# Nanobody substitutions against a Microvirga DUF3806 domain-containing protein

Target, the DUF3806 domain-containing protein from Microvirga: MWFRRNQERALRSLLSRIEAASEPTNNLVAEVLQQACPRLQAAPKPNDLVRRLIAAEAWVDLGFWLIGWELPDWVIHRLSCDDRRWTCSICVRGLAINWIEDVAEFQHDNPSLAILGALVQAQLRKIQGPVPSNVTPFRRTGRRGTNRVSNDAER

Starting nanobody, numbered sequentially: QVQLVESGGGMVQPGGSLRLSCAASGFTYIVLYESWVRRAPGKGPEWVSVIFMSGRFTSYADSVEGRFTISRDNAKNTLYLQMNSLKPEDTALYYCARAPAGGPGGLPSYWGQGTQVTVSS

A model of the two together, with the target as the first chain:
Amino acid sequence: MWFRRNQERALRSLLSRIEAASEPTNNLVAEVLQQACPRLQAAPKPNDLVRRLIAAEAWVDLGFWLIGWELPDWVIHRLSCDDRRWTCSICVRGLAINWIEDVAEFQHDNPSLAILGALVQAQLRKIQGPVPSNVTPFRRTGRRGTNRVSNDAER
Amino acid sequence: QVQLVESGGGMVQPGGSLRLSCAASGFTYIVLYESWVRRAPGKGPEWVSVIFMSGRFTSYADSVEGRFTISRDNAKNTLYLQMNSLKPEDTALYYCARAPAGGPGGLPSYWGQGTQVTVSS
Repeated sequence: MWFRRNQERALRSLLSRIEAASEPTNNLVAEVLQQACPRLQAAPKPNDLVRRLIAAEAWVDLGFWLIGWELPDWVIHRLSCDDRRWTCSICVRGLAINWIEDVAEFQHDNPSLAILGALVQAQLRKIQGPVPSNVTPFRRTGRRGTNRVSNDAER
Repeated sequence: QVQLVESGGGMVQPGGSLRLSCAASGFTYIVLYESWVRRAPGKGPEWVSVIFMSGRFTSYADSVEGRFTISRDNAKNTLYLQMNSLKPEDTALYYCARAPAGGPGGLPSYWGQGTQVTVSS
């Protein structure tokens, strides 16, 4: 209970810092690795690929890799850019639910922060568990569940 | 139908060069990275080189750095490995592999069948 509440607070604070940042920095990425990557942190050895991606400042690549590593039961639902605003949405694989709260979504002008933000949002939702819906369900007809992902991200 | 097809292997003398190709088709996912992996006789698989789709990161095994160059032609959806100054220890079956963005465990999910490279006199 206490660890879960403290972890939830830390992740919400991290999301706020990601929202406020204009671009990824080594410090912000280190916070994501420390607070939102428990599987990586529990590994017995430092991950050489992660170290090299950081050294190259390959933040989009790192974000995608981290989602696959930390969230193996999830898939990228959407990665798109409209008017310089990137949206990254991820969801649990195999869900047939087309409700907006079924995705962990984050928007940012910077594509790597959109991806990292989606990762942190997904980790926050996992800690909170199933949330009773207080919103009216609505159906989405193919827009989010079947979107092809754009590879236009700036590096 | 997802498919990776390697080509360009063969027999070459030490010091020679080869260029491997890997043509990809049927993919509908964002690719995170593509790589070359080799398996020499009596050895386990060895990562040779990797290229991430952002273009910001490429990497090579120490044993091939400076001699091999990974590259990609996005218009042809084809991965290349230029292998120069080949040595007998480069003899192996070479595979291309693809990892989709957000794929489980960050590991390659798709593999070709391999193309043989033999370096001998």

Every structure described here was modeled, and every binding outcome is a prediction rather than a measurement.

## F57Y

The binder's F57, in CDR2, lay against target L49, R52, L53 and A56. F57Y was predicted to favor binding strongly, and the variant became the current lead.

Tyrosine kept those contacts and hydrogen-bonded to target R52, probably helping by adding a polar group without sacrificing the ring. Binder M53 gained contact with target V60 and a backbone hydrogen bond to D61, while binder S59 and G105 lost their bonds to target R52 and G68.

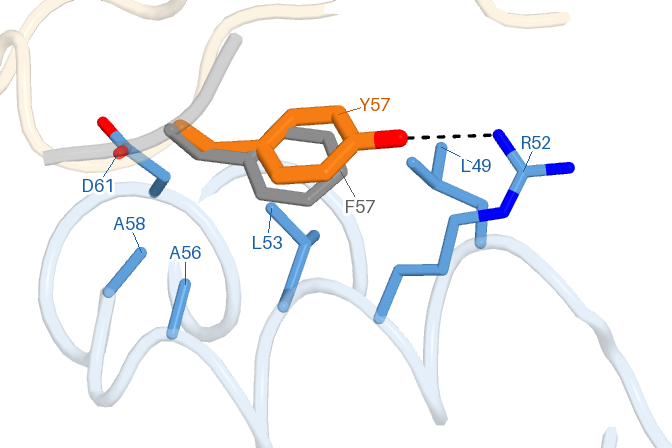
F57Y, with the old side chain gray, the new one orange, and target residues including L49, R52, L53 and A56 blue. Here and below, any dashes link polar atoms that lie close in one sampled model; the text goes by what most predictions agree on, which may be fewer bonds.

## Y57V/P104L

Binder Y57 covered the target patch around R52, while P104 in CDR3 only grazed target G68 and R93. Given Y57V/P104L, predicted binding dropped sharply.

Valine reached only target R52 and L53, and leucine remained peripheral. The binder shifted, gaining some CDR2 contacts but losing those of its M53. Removing the ring was the likelier cause, although neither substitution was tested alone.

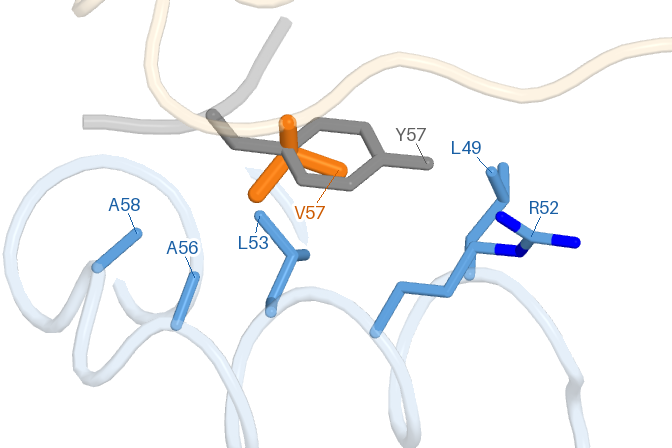
Y57V beside target L49, R52, L53 and A56.

## R56S

R56, in CDR2, rested on target A58. The R56S variant was expected to bind far less avidly than the current lead.

It could not be placed reliably on the target. Serine may have been too short to reach the target loop, or the positive charge may have mattered near target E57.

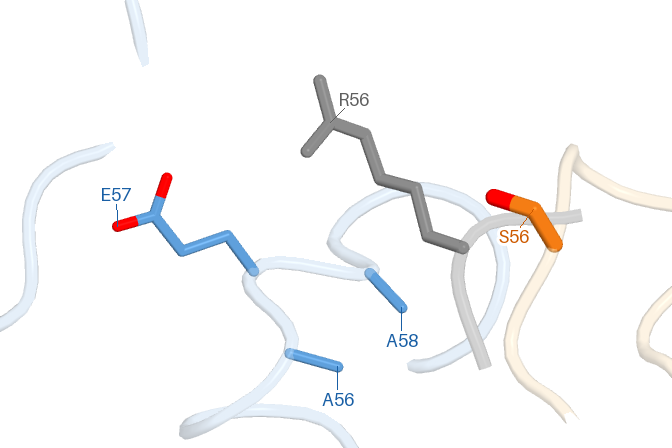
R56S overlaid on the earlier pose, with target A56, E57 and A58.

## F52H

F52, also in CDR2, contacted target L49, L53 and D61. The binder bearing F52H fell far short of the current lead in the predictions.

No dependable binding geometry emerged. Histidine is smaller and more polar than phenylalanine, so it probably suited the target's leucines poorly.

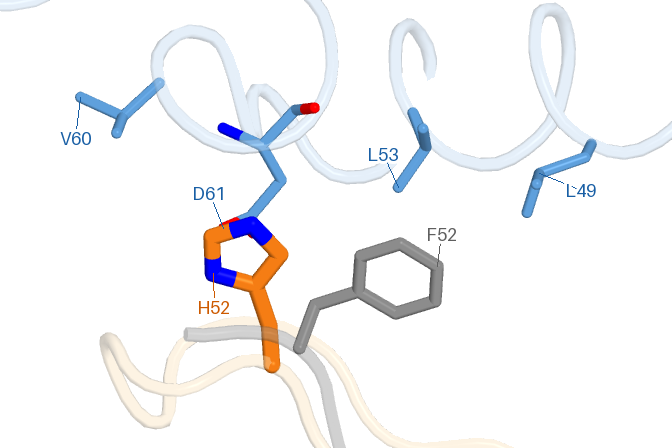
F52H overlaid on the earlier pose, with target L49, L53, V60 and D61.

## G105P

G105, in CDR3, had no consistent contact with the target in the current lead. G105P favored binding in the model and was carried forward with F57Y.

Proline settled against target W65, G68 and W69. Its nonpolar ring likely complemented the tryptophans, and its restricted backbone may have steadied a glycine-rich loop.

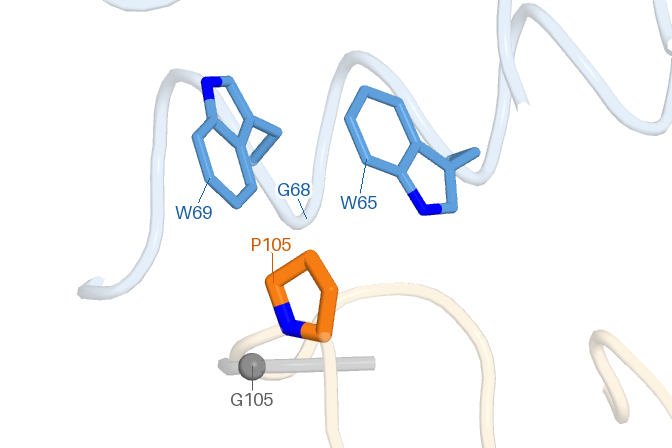
G105P beside target W65, G68 and W69.

## L32Q

L32, in CDR1, touched target D61, F64 and W65. With L32Q, computed binding dropped below that of the current lead.

Glutamine still met target F64 and W65 but lost D61. Burying a polar amide against these aromatic rings was probably less favorable than burying leucine.

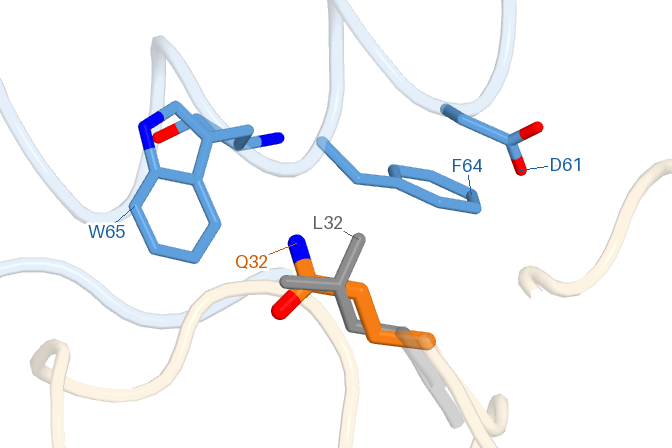
L32Q with target D61, F64 and W65.

## A101W

A101, in CDR3, sat against target F64. The A101W variant was predicted to bind much less avidly than the current lead.

Tryptophan hydrogen-bonded to the backbone of target F64 and extended to I67, G68, V75 and I76. However, binder L32, F52 and P105 lost contact with target W65, L53 and W69, respectively. The bulky ring apparently gained local contacts at the expense of the wider fit.

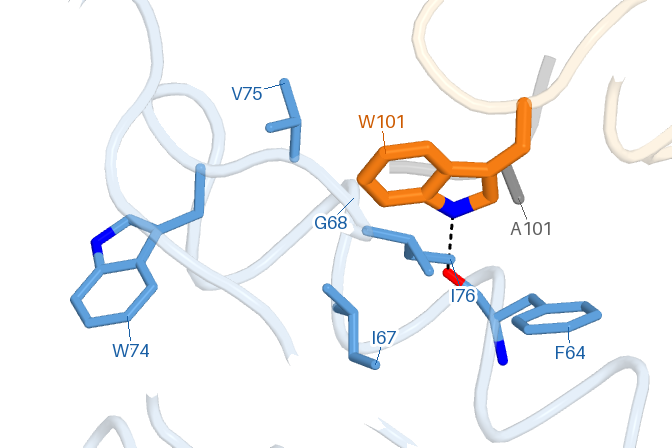
A101W among target F64, I67, G68, V75 and I76.

## Y57K

Binder Y57 lay across target L49, R52, L53 and A56. The binder bearing Y57K was computed to underperform the current lead by a wide margin.

Modeling gave no trustworthy complex. Lysine removed the flat ring and brought a positive charge near target R52, either of which could have hurt.

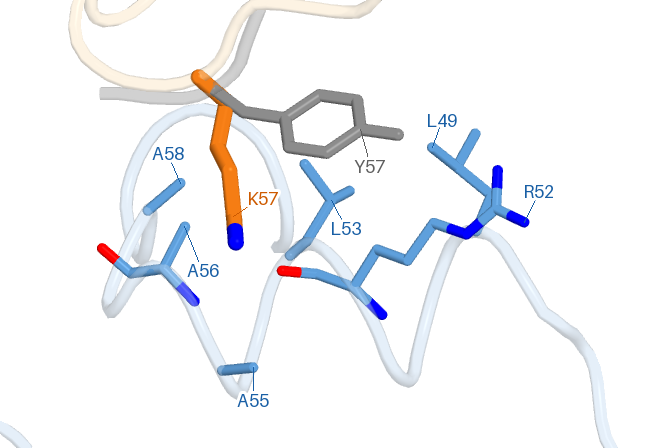
Y57K overlaid on the earlier pose, with target L49, R52, L53 and A56.

## I30E

I30, in CDR1, nestled against target F64, I76 and L79. I30E was predicted to disfavor binding strongly.

The variant's placement was uncertain. Glutamate is costly to strip of water, and this hydrophobic patch presumably offered its charge nothing in return.

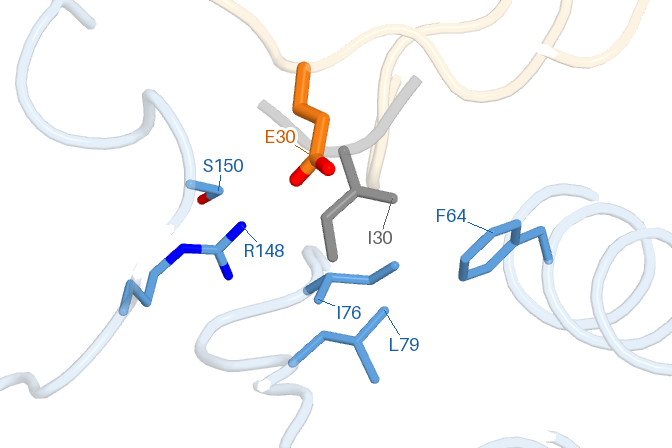
I30E near target F64, I76 and L79.

## M53Y/G103E

M53, in CDR2, touched target F64 and hydrogen-bonded through its backbone to D61, while G103 in CDR3 only brushed target G68 and R93. Given M53Y/G103E, predicted binding rose, and both joined F57Y/G105P in the current lead.

Y53 kept the backbone bond, spread over target V60, F64, A153 and E154, and hydrogen-bonded to the backbone of A153. Binder E103 made little contact. Elsewhere, binder P104 gained target P72, and binder Y57 lost target L49. The tyrosine's broader footprint was a plausible explanation, but this step did not separate the substitutions.

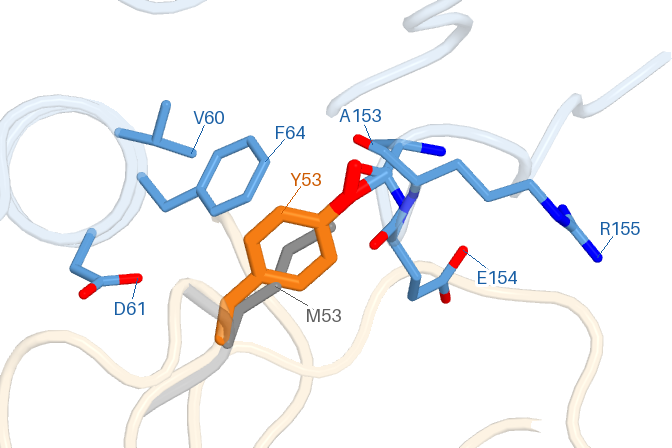
M53Y with target V60, D61, F64, A153 and E154.

## Y57D/A101F

Binder Y57 hydrogen-bonded to target R52 and also touched L53 and A56, while binder A101 met target F64. The Y57D/A101F variant was expected to bind far less avidly than the current lead.

No reliable arrangement was found. Losing the ring at position 57 and adding bulk at 101 both echoed earlier setbacks, so either or both could have been responsible.

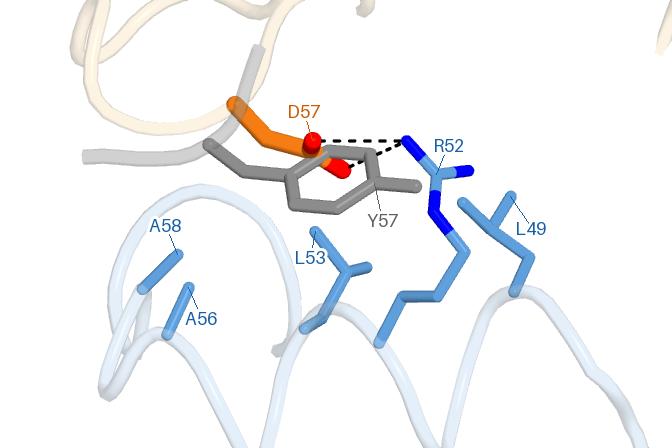
Y57D near target L49, R52, L53 and A56.

## T28L/S54P

T28, in CDR1, skimmed target V149, whereas S54 in CDR2 hydrogen-bonded to target D61 through both backbone and side chain. The binder bearing T28L/S54P greatly underperformed the current lead in the predictions.

Its position on the target was unresolved. Proline has neither a backbone NH nor a hydroxyl to offer an aspartate, which made S54P the likelier cause, though T28L could not be excluded.

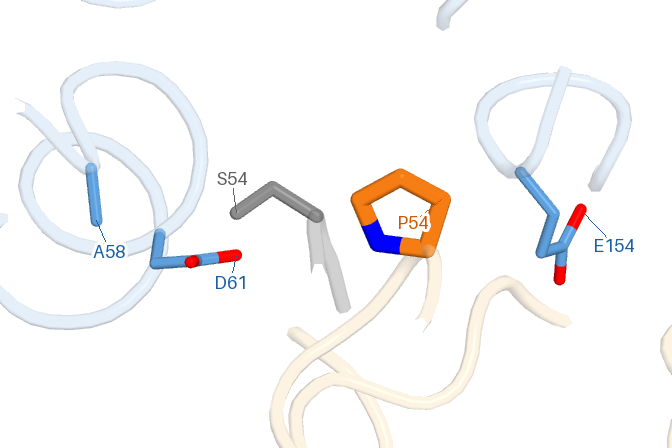
S54P overlaid on the earlier pose, with target A58, D61 and E154.

## Y53G/A101Y

Binder Y53 spanned target V60, F64, A153 and E154 and bonded to D61, while binder A101 also touched target F64. Together, Y53G/A101Y strongly disfavored modeled binding.

Glycine retained only the backbone bond to target D61, and the new tyrosine reached target F64, I67, V75 and I76. The binder moved, and its L32, P104 and P105 lost target D61, P72 and W69, respectively. A gap at one position and crowding at the other may both have contributed.

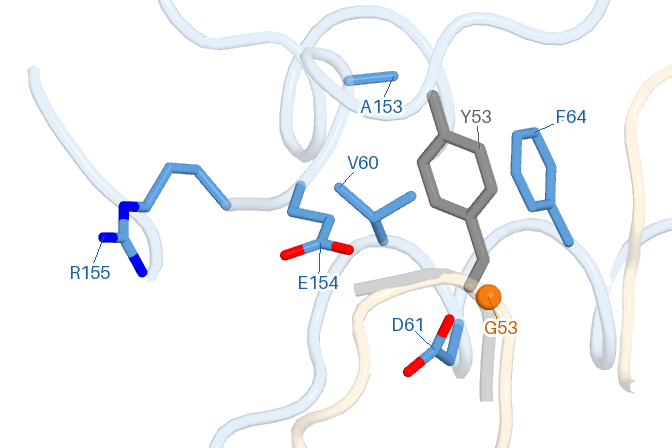
Y53G with target V60, D61, F64, A153 and E154.

## Y29F

Y29, in CDR1, made no lasting contact with the target. Given Y29F, predicted binding stayed about level, and the substitution was not kept.

Phenylalanine touched target N147, but neither this contact nor the missing hydroxyl appeared to matter much.

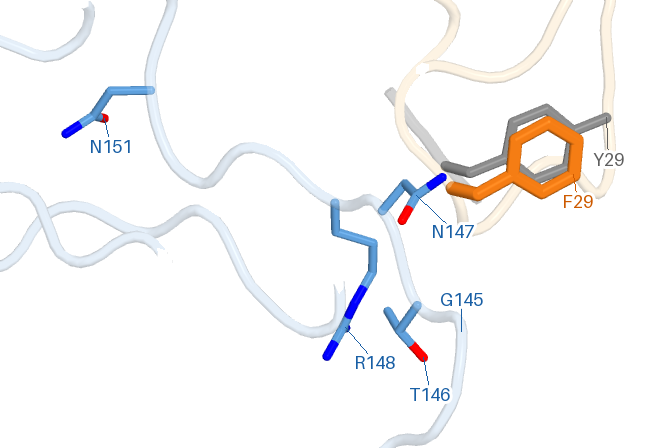
Y29F near target T146, N147 and R148.

## I30L

Binder I30 rested on target F64 and L79. The I30L variant was expected to bind about as well as the current lead, which remained unchanged.

Leucine preserved both contacts and added target V149. Set beside I30E, this suggested that hydrophobic character mattered more here than exact branching.

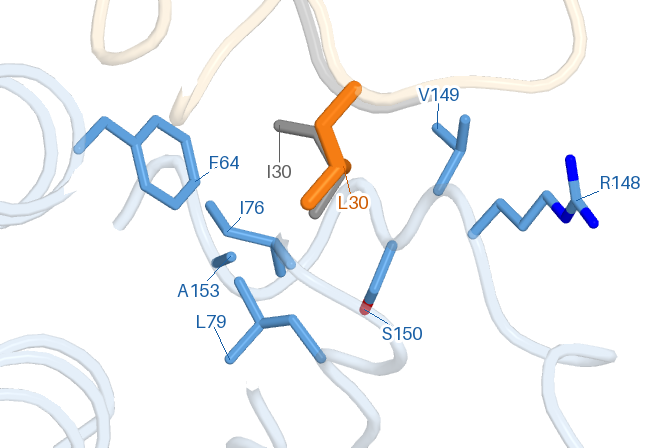
I30L beside target F64, L79 and V149.

## G102I

G102, in CDR3, lightly touched target F64, I67, G68, W74 and I76. The binder bearing G102I was predicted to underperform the current lead.

Isoleucine pressed against target V75 and I76, but binder L32 lost target D61, and binder Y53 no longer packed against target A153. As with A101W, added bulk seemed to disturb contacts elsewhere.

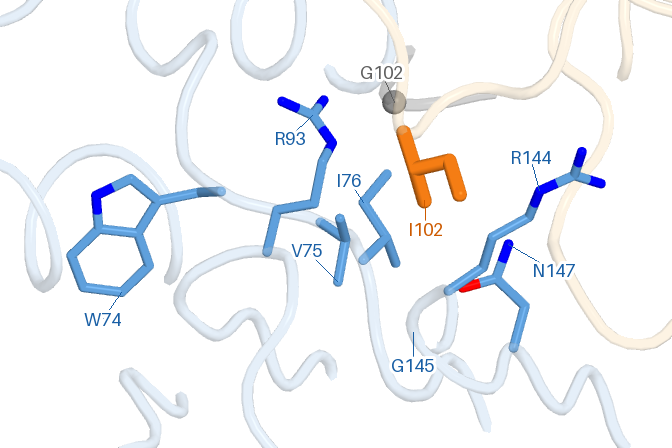
G102I with target W74, V75 and I76.

## A101S

The methyl group of binder A101 lay by target F64. A101S was computed to disfavor binding and was set aside.

Serine kept that contact, while binder Y57 regained target L49 and binder L32 lost target D61. These small changes did not clearly explain the result, though a hydroxyl may have been ill suited to the nonpolar surroundings.

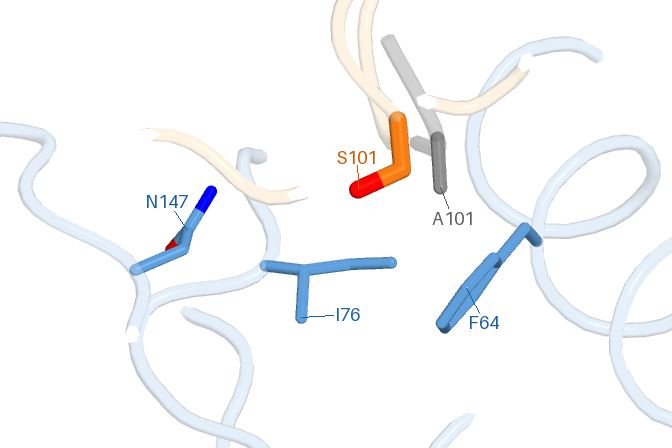
A101S near target F64, I76 and N147.

## F57Y/G105P/M53Y/G103E

The best design carried these substitutions and was predicted to bind far better than the starting nanobody, with a confidently modeled interface.

Final sequence: QVQLVESGGGMVQPGGSLRLSCAASGFTYIVLYESWVRRAPGKGPEWVSVIFYSGRYTSYADSVEGRFTISRDNAKNTLYLQMNSLKPEDTALYYCARAPAGEPPGLPSYWGQGTQVTVSS

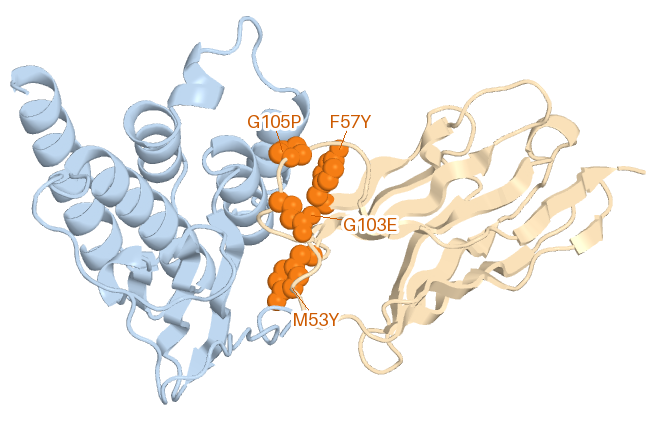
The whole final complex, with the target pale blue, the binder pale orange, and side chains that differ from the start as orange spheres.

## What the predictions favored

The modeled interface centered on the target helix carrying D61, F64 and W65. In CDR2, the predictions favored hydrogen bonds to target D61 from binder S54 and the backbone of residue 53, a nonpolar ring at F52, and arginine over serine at 56. Tyrosine did best at binder position 57, combining packing with a bond to target R52. Binder Y53 extended the interface to target A153 and E154, although its benefit was seen only alongside G103E.

In CDR1, the favored side chains were aliphatic: isoleucine or leucine at 30 and leucine at 32. In CDR3, they were a small, nonpolar alanine at 101 against target F64 and proline at 105 against target W65 and W69.

The predictions argued against polar or charged replacements at binder positions 30, 32 and 52, losing the ring at 57, adding bulk at 101 or 102, and probably proline at 54. Larger side chains that gained local contacts could still lower predicted binding when established contacts were lost elsewhere.